The target is the ThiS family protein of Syntrophorhabdus sp. PtaU1.Bin050.

Target sequence: MQIKIRPNIEVPEIPQAIELDEGACLRDALLVVTPQLVDAKTGKYRDDPDIWEVTLNGISIYALPKGLETRMKEGDAIGMELILISGG

Starting minibinder sequence: HRAMRLIRQFERRLQAVLQRARRQFARAKSEAEARAIFKRSKREMDRKFLRYEPLLESREDQAELTRVLVNNLYPLQDAKDDAIERLAQ

Every structure and every effect on binding described here is predicted by computation rather than measured.

## Mutant D46F

Grafting D46F onto the starting design is predicted to loosen its grip on the target. The binder's Asp46, in helix 2, lies against target Leu84 and hydrogen-bonds to the backbone of Ile85. Phenylalanine reaches Ile83 and Leu84 but cannot make that bond, and the binder's Phe49 loses contact with target Ile9 and Leu84. The ring probably disturbs the neighbouring packing, and the aspartate is kept.

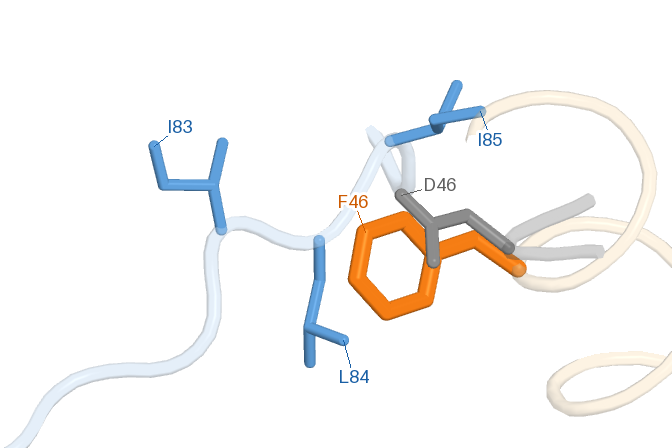
D46F is shown with the old side chain in gray, the new one in orange and target Ile83, Leu84 and Ile85 in blue. Dashes in these pictures mark polar contacts in a single prediction; some don't hold up in repeat predictions, and the text doesn't count them.

## Mutant V70L

Were the binder to take on V70L, the expected result would be an improvement in binding. Val70, in helix 3, only grazes target Trp52 and Leu82, whereas the longer leucine settles against Val11 and Trp52. Although the binder's Thr66 gives up its own contact with Val11, leucine appears to fill this hydrophobic space better. The mutant becomes the current lead.

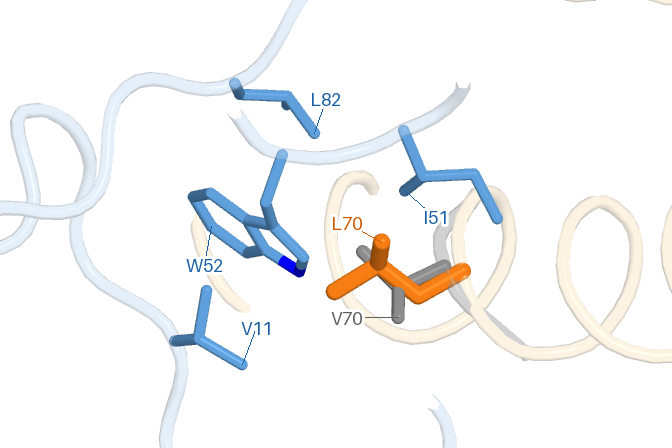
V70L is shown with target Val11, Ile51, Trp52 and Leu82.

## Mutant F49R/D81F

With F49R/D81F on the binder, predicted affinity roughly matches that of the current lead. In helix 2, Phe49 rests against target Ile9 and Leu84, while arginine merely brushes Leu84. In helix 3, Asp81 forms a salt bridge with target Arg46, which phenylalanine replaces with simple packing. Either these contacts are dispensable or the two mutations offset each other; neither is carried forward.

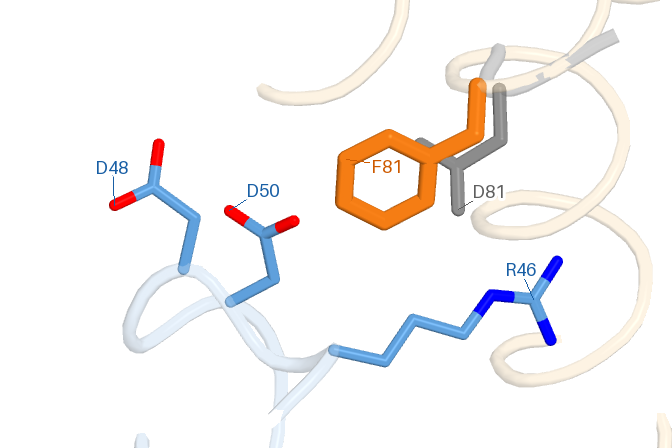
D81F is shown with target Arg46, Asp48 and Asp50.

## Mutant E53R

E53R moves predicted binding upward. Its own contacts do not explain the gain, since glutamate and arginine at this helix 2 position both only skim target Ile9. Elsewhere, the binder's Asp46 and Arg47 come to lie against target Ile85, and its Arg59 against Glu10. The effect may be indirect, or the reversed charge may suit a target rich in acidic residues. This mutant is now the current lead.

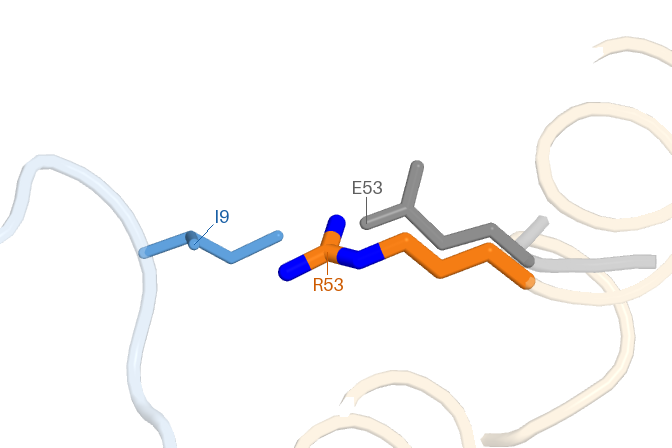
E53R is shown with target Ile9.

## Mutant K48L/A63K

Engineered into the current lead, K48L/A63K approximately preserves predicted binding. Binder position 48, in helix 2, has no lasting contact with the target as either lysine or leucine. In helix 3, Lys63 meets target Glu10 and Pro12 as alanine does, without turning its charge into a salt bridge. The binder's Asp46 and Arg47 lose their packing against target Ile85, at no evident net cost. Both mutations are set aside.

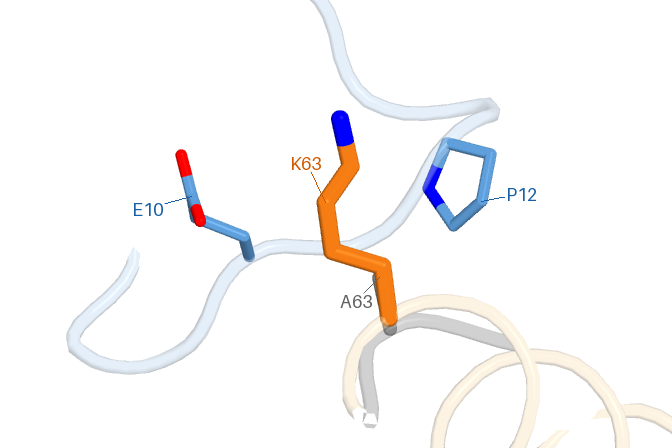
A63K is shown with target Glu10 and Pro12.

## Mutant Q77R/D81N

Grafting Q77R/D81N onto the current lead improves its modelled grip. Both positions lie in helix 3. The binder's Gln77 hydrogen-bonds to target Asp47 and touches Ile51. Arginine forms a salt bridge with Asp47, hydrogen-bonds to both the side chain and backbone of Gln36, and lies along Arg46, Asp47, Asp50 and Ile51. Binder position 81 meanwhile trades its salt bridge with target Arg46 for a hydrogen bond to that residue's backbone.

A long, positive side chain with several hydrogen-bond donors plausibly suits this acidic loop, despite the like charge of target Arg46 nearby. The gain belongs to the pair, however, as neither mutation is made alone. Both enter the current lead.

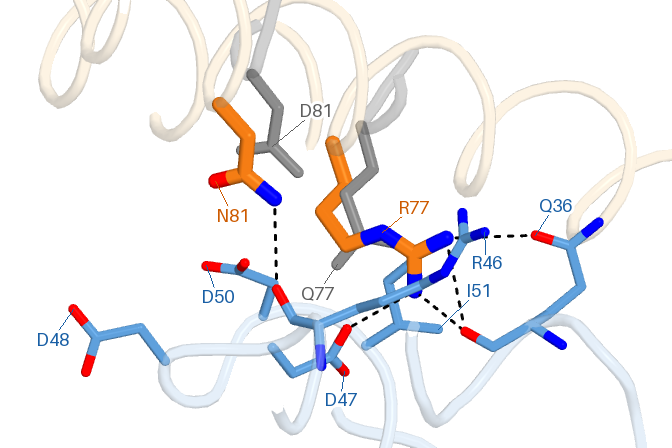
Q77R/D81N is shown with target Gln36, Arg46, Asp47, Asp48, Asp50 and Ile51.

## Mutant R77W

Were the current lead to take on R77W, the predicted result would be a large loss of binding. Tryptophan covers much the same target surface as arginine, adding contact with Leu37 and a hydrogen bond to Asp50. It forfeits the salt bridge with Asp47 and the bonds to Gln36, however, and the binder's Asn81 releases the backbone of target Arg46. Bulk seems a poor substitute for this polar network, so Arg77 stays.

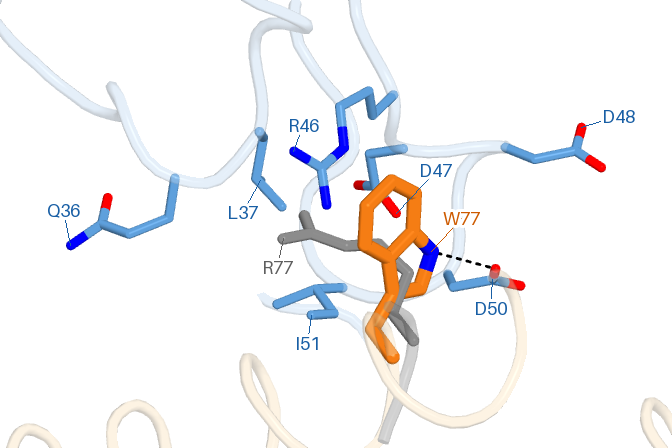
R77W is shown with target Gln36, Leu37, Arg46, Asp47, Asp48, Asp50 and Ile51.

## Mutant R59Q/L69F

For R59Q/L69F, both in helix 3, computed affinity is about level with the current lead. Gln59 hydrogen-bonds to target Glu10, where arginine simply leans against it, and the binder's Ala63 loses touch with that glutamate. Phe69 makes fuller contact with target Leu82 and Leu84, which leucine scarcely reaches. The added hydrophobic contact brings no net benefit in this pairing, and the current lead stands.

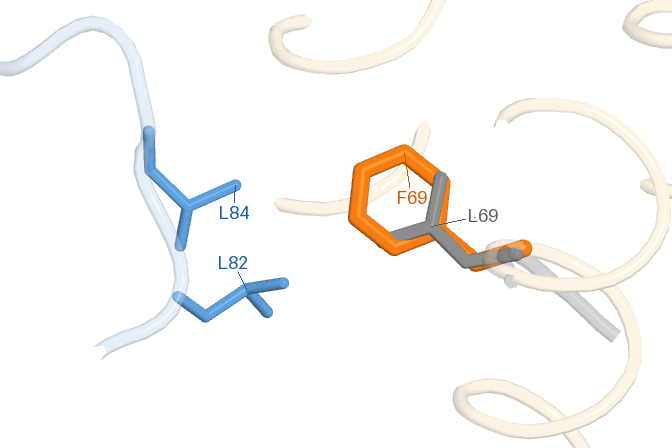
L69F is shown with target Leu82 and Leu84.

## Mutant D78Y

D78Y sends predicted binding sharply downward. The binder's Asp78, in helix 3, forms a salt bridge with target Arg46, whereas the uncharged tyrosine rests against Gln36. Its neighbours are unsettled too: Arg77 gains a salt bridge with target Asp50 but loses its bond to the Gln36 side chain, and Asn81 no longer holds the backbone of target Arg46. The aspartate, which is retained, probably helps organise this whole polar cluster.

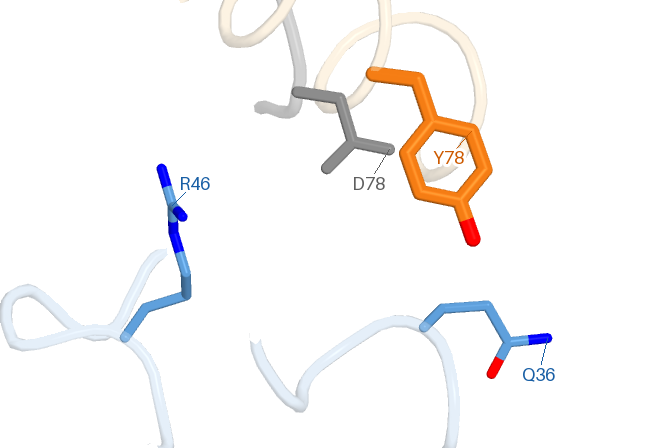
D78Y is shown with target Gln36 and Arg46.

## Mutant R59Y

Introduced into the current lead, R59Y leaves expected binding essentially as it is. Tyrosine keeps arginine's contact with target Glu10 and adds a hydrogen bond to it. Together with the earlier glutamine mutant, this suggests that binder position 59 needs no positive charge and gains little from such a bond. Arg59 remains.

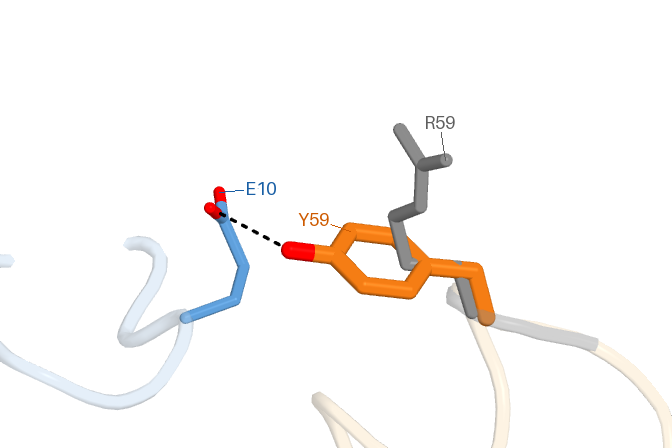
R59Y is shown with target Glu10.

## Mutant L69P

Grafting L69P onto the current lead greatly loosens its predicted grip. Leu69 has only glancing contact with target Leu82 and Leu84, and proline has none that persists, which seems too small a difference to account for the loss. More likely proline, lacking a backbone amide hydrogen, distorts helix 3. Consistent with this, distant contacts shift: the binder's Arg35 loses its salt bridge with target Asp48, and Arg77 its packing against Asp47 and Asp50. Leucine is kept.

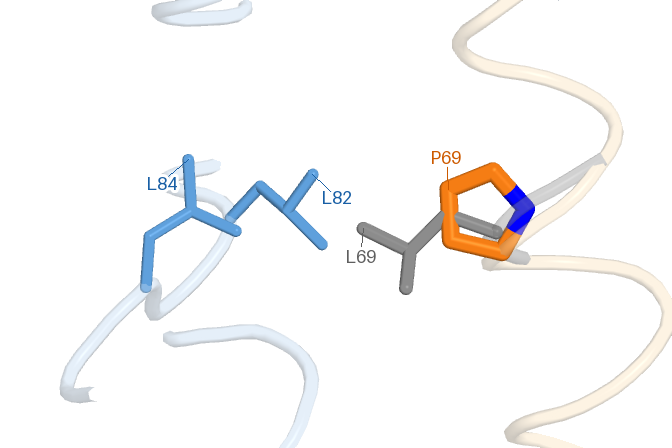
L69P is shown with target Leu82 and Leu84.

## Mutant F38Y/Y74L

Were the binder to adopt F38Y/Y74L, a severe loss of binding would be expected. In the current lead, Phe38 of helix 2 lies against target Asp50, while Tyr74 of helix 3 contacts Gln36 and Ile51 and hydrogen-bonds to Trp52. The mutant cannot be placed reliably on the target, so its contacts are unknown. Leucine lacks tyrosine's ring and hydroxyl, but the added hydroxyl at position 38 could also be responsible. Neither mutation is kept.

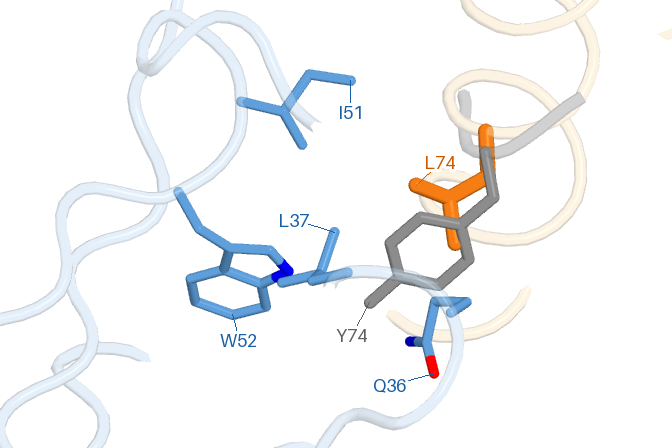
Y74L is shown with target Gln36, Leu37, Ile51 and Trp52.

## Mutant R47Y/D78T

With R47Y/D78T, predicted affinity falls far below that of the current lead. Binder position 47, in helix 2, only grazes target Ile85 as either arginine or tyrosine. Thr78 loses the aspartate's salt bridge with target Arg46 and finds no stable partner, and the binder's Asn81 again loses its backbone bond. The resemblance to D78Y points to position 78 as the likelier cause, although the pair is not separated. Both mutations are discarded.

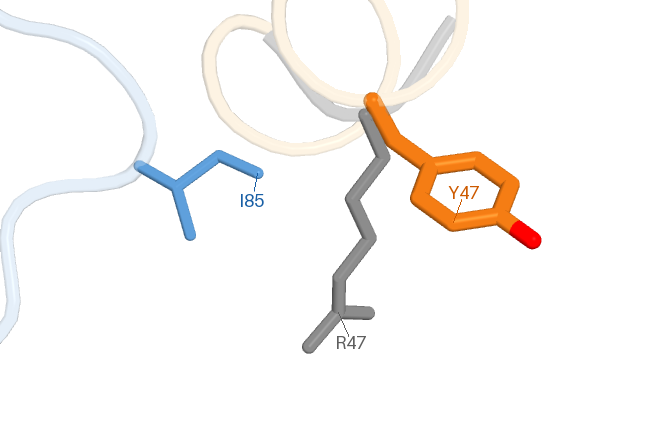
R47Y is shown with target Ile85.

## Mutant L70V/R77K

The predicted direction for L70V/R77K is steeply downward. Returning to valine gives up the binder's close packing against target Val11 and Trp52. Lys77 keeps the positive charge and touches target Asp47 and Ile51, but makes neither the salt bridge nor the bonds to Gln36, and the Asn81 backbone bond also disappears. Valine is already the less favoured residue at position 70, so lysine's share is uncertain, but its contacts suggest that charge alone cannot replace arginine's branched head. The current lead is unchanged.

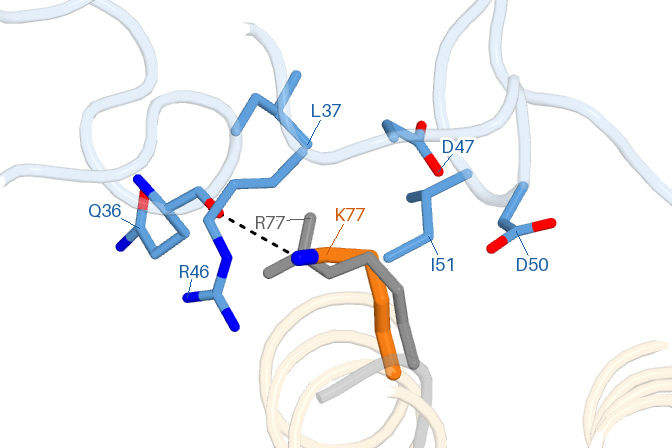
R77K is shown with target Gln36, Leu37, Arg46, Asp47, Asp50 and Ile51.

## Mutant R47A

Engineered into the current lead, R47A largely preserves modelled binding. Shortening the side chain removes only a marginal contact with target Ile85. The binder's Arg47 therefore seems dispensable, which adds to the suspicion that D78T drives the loss in R47Y/D78T. Alanine offers no advantage and is not adopted.

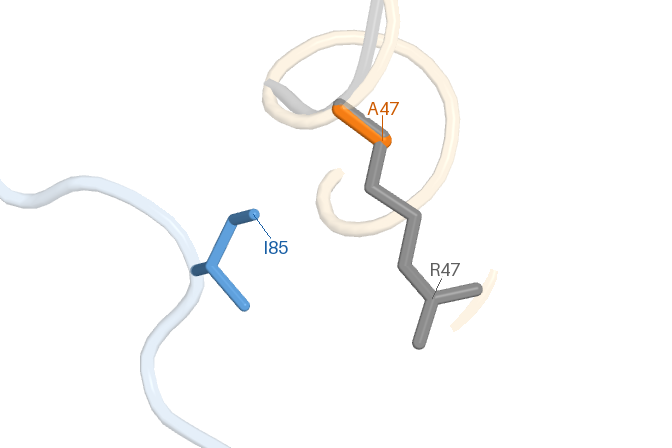
R47A is shown with target Ile85.

## Mutant R67N

Grafting R67N onto the current lead leaves its predicted grip much the same. Arg67, in helix 3, rests against target Glu13 without forming a salt bridge, and the shorter asparagine makes no sustained contact. Elsewhere, the binder's Lys42 gains contact with target Ile85. Position 67 appears to contribute little, and arginine stays.

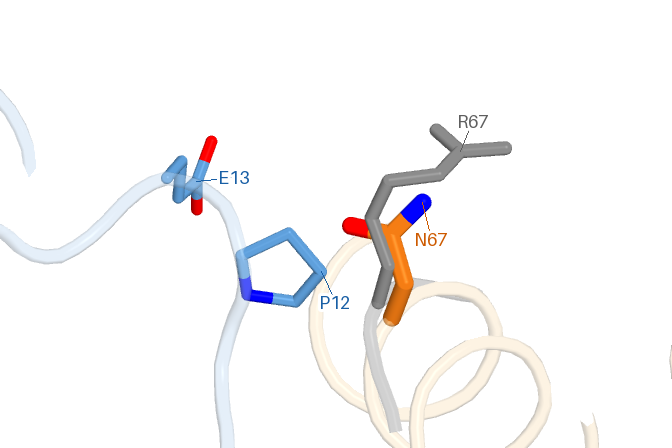
R67N is shown with target Pro12 and Glu13.

## Mutant R67K/L70E

Were the current lead to take on R67K/L70E, predicted binding would drop substantially. Lys67 only brushes target Pro12 and Glu13. Glu70 hydrogen-bonds to target Trp52, but abandons leucine's packing against Val11 and Trp52 and brings a negative charge close to Glu13. The binder's Asn81 also loses its backbone bond. Since position 67 tolerates asparagine, the likelier cause is a carboxylate in a hydrophobic site beside another acid. Neither mutation is retained.

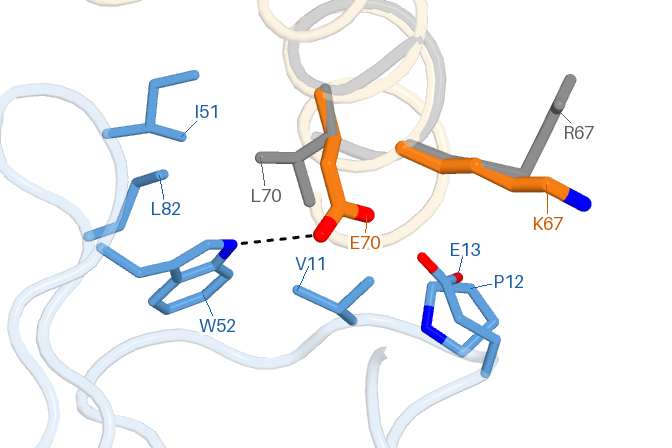
R67K/L70E is shown with target Val11, Pro12, Glu13, Ile51, Trp52 and Leu82.

## The resulting design

The best design overall carries E53R/V70L/Q77R/D81N. It is predicted to bind far better than the starting design, and its interface is modelled with confidence.

Final sequence: HRAMRLIRQFERRLQAVLQRARRQFARAKSEAEARAIFKRSKREMDRKFLRYRPLLESREDQAELTRVLLNNLYPLRDAKNDAIERLAQ

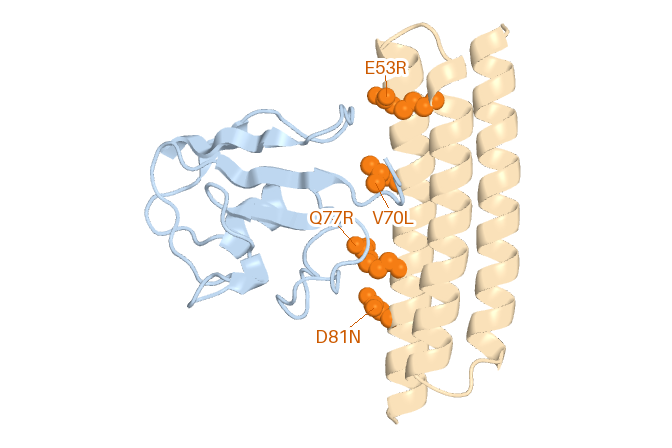
The final complex is shown with the target in pale blue, the binder in pale orange and the side chains that differ from the start as orange spheres.

The predictions favour a binder whose helix 3 serves two different surfaces. Against target Val11 and Trp52, position 70 needs a hydrophobic side chain with the reach of leucine. Against target Gln36 and the loop from Arg46 to Ile51, the preferred arrangement is polar: Arg77 for its salt bridge and hydrogen bonds, Asp78 to pair with Arg46, and Asn81 to hold that residue's backbone. Tyr74 spans the two surfaces and is best kept along with Phe38, although their separate importance is unresolved. In helix 2, aspartate is favoured over phenylalanine at position 46, and arginine over glutamate at position 53, the latter for reasons that remain unclear.

Binder positions 47, 59 and 67 appear tolerant, as do 48 and 63 when changed together. The predictions argue against proline within helix 3, a short or acidic residue at position 70, and aromatic bulk in place of the charges at positions 77 and 78. On this target, added contact seems to help only when the surrounding packing and polar network survive it.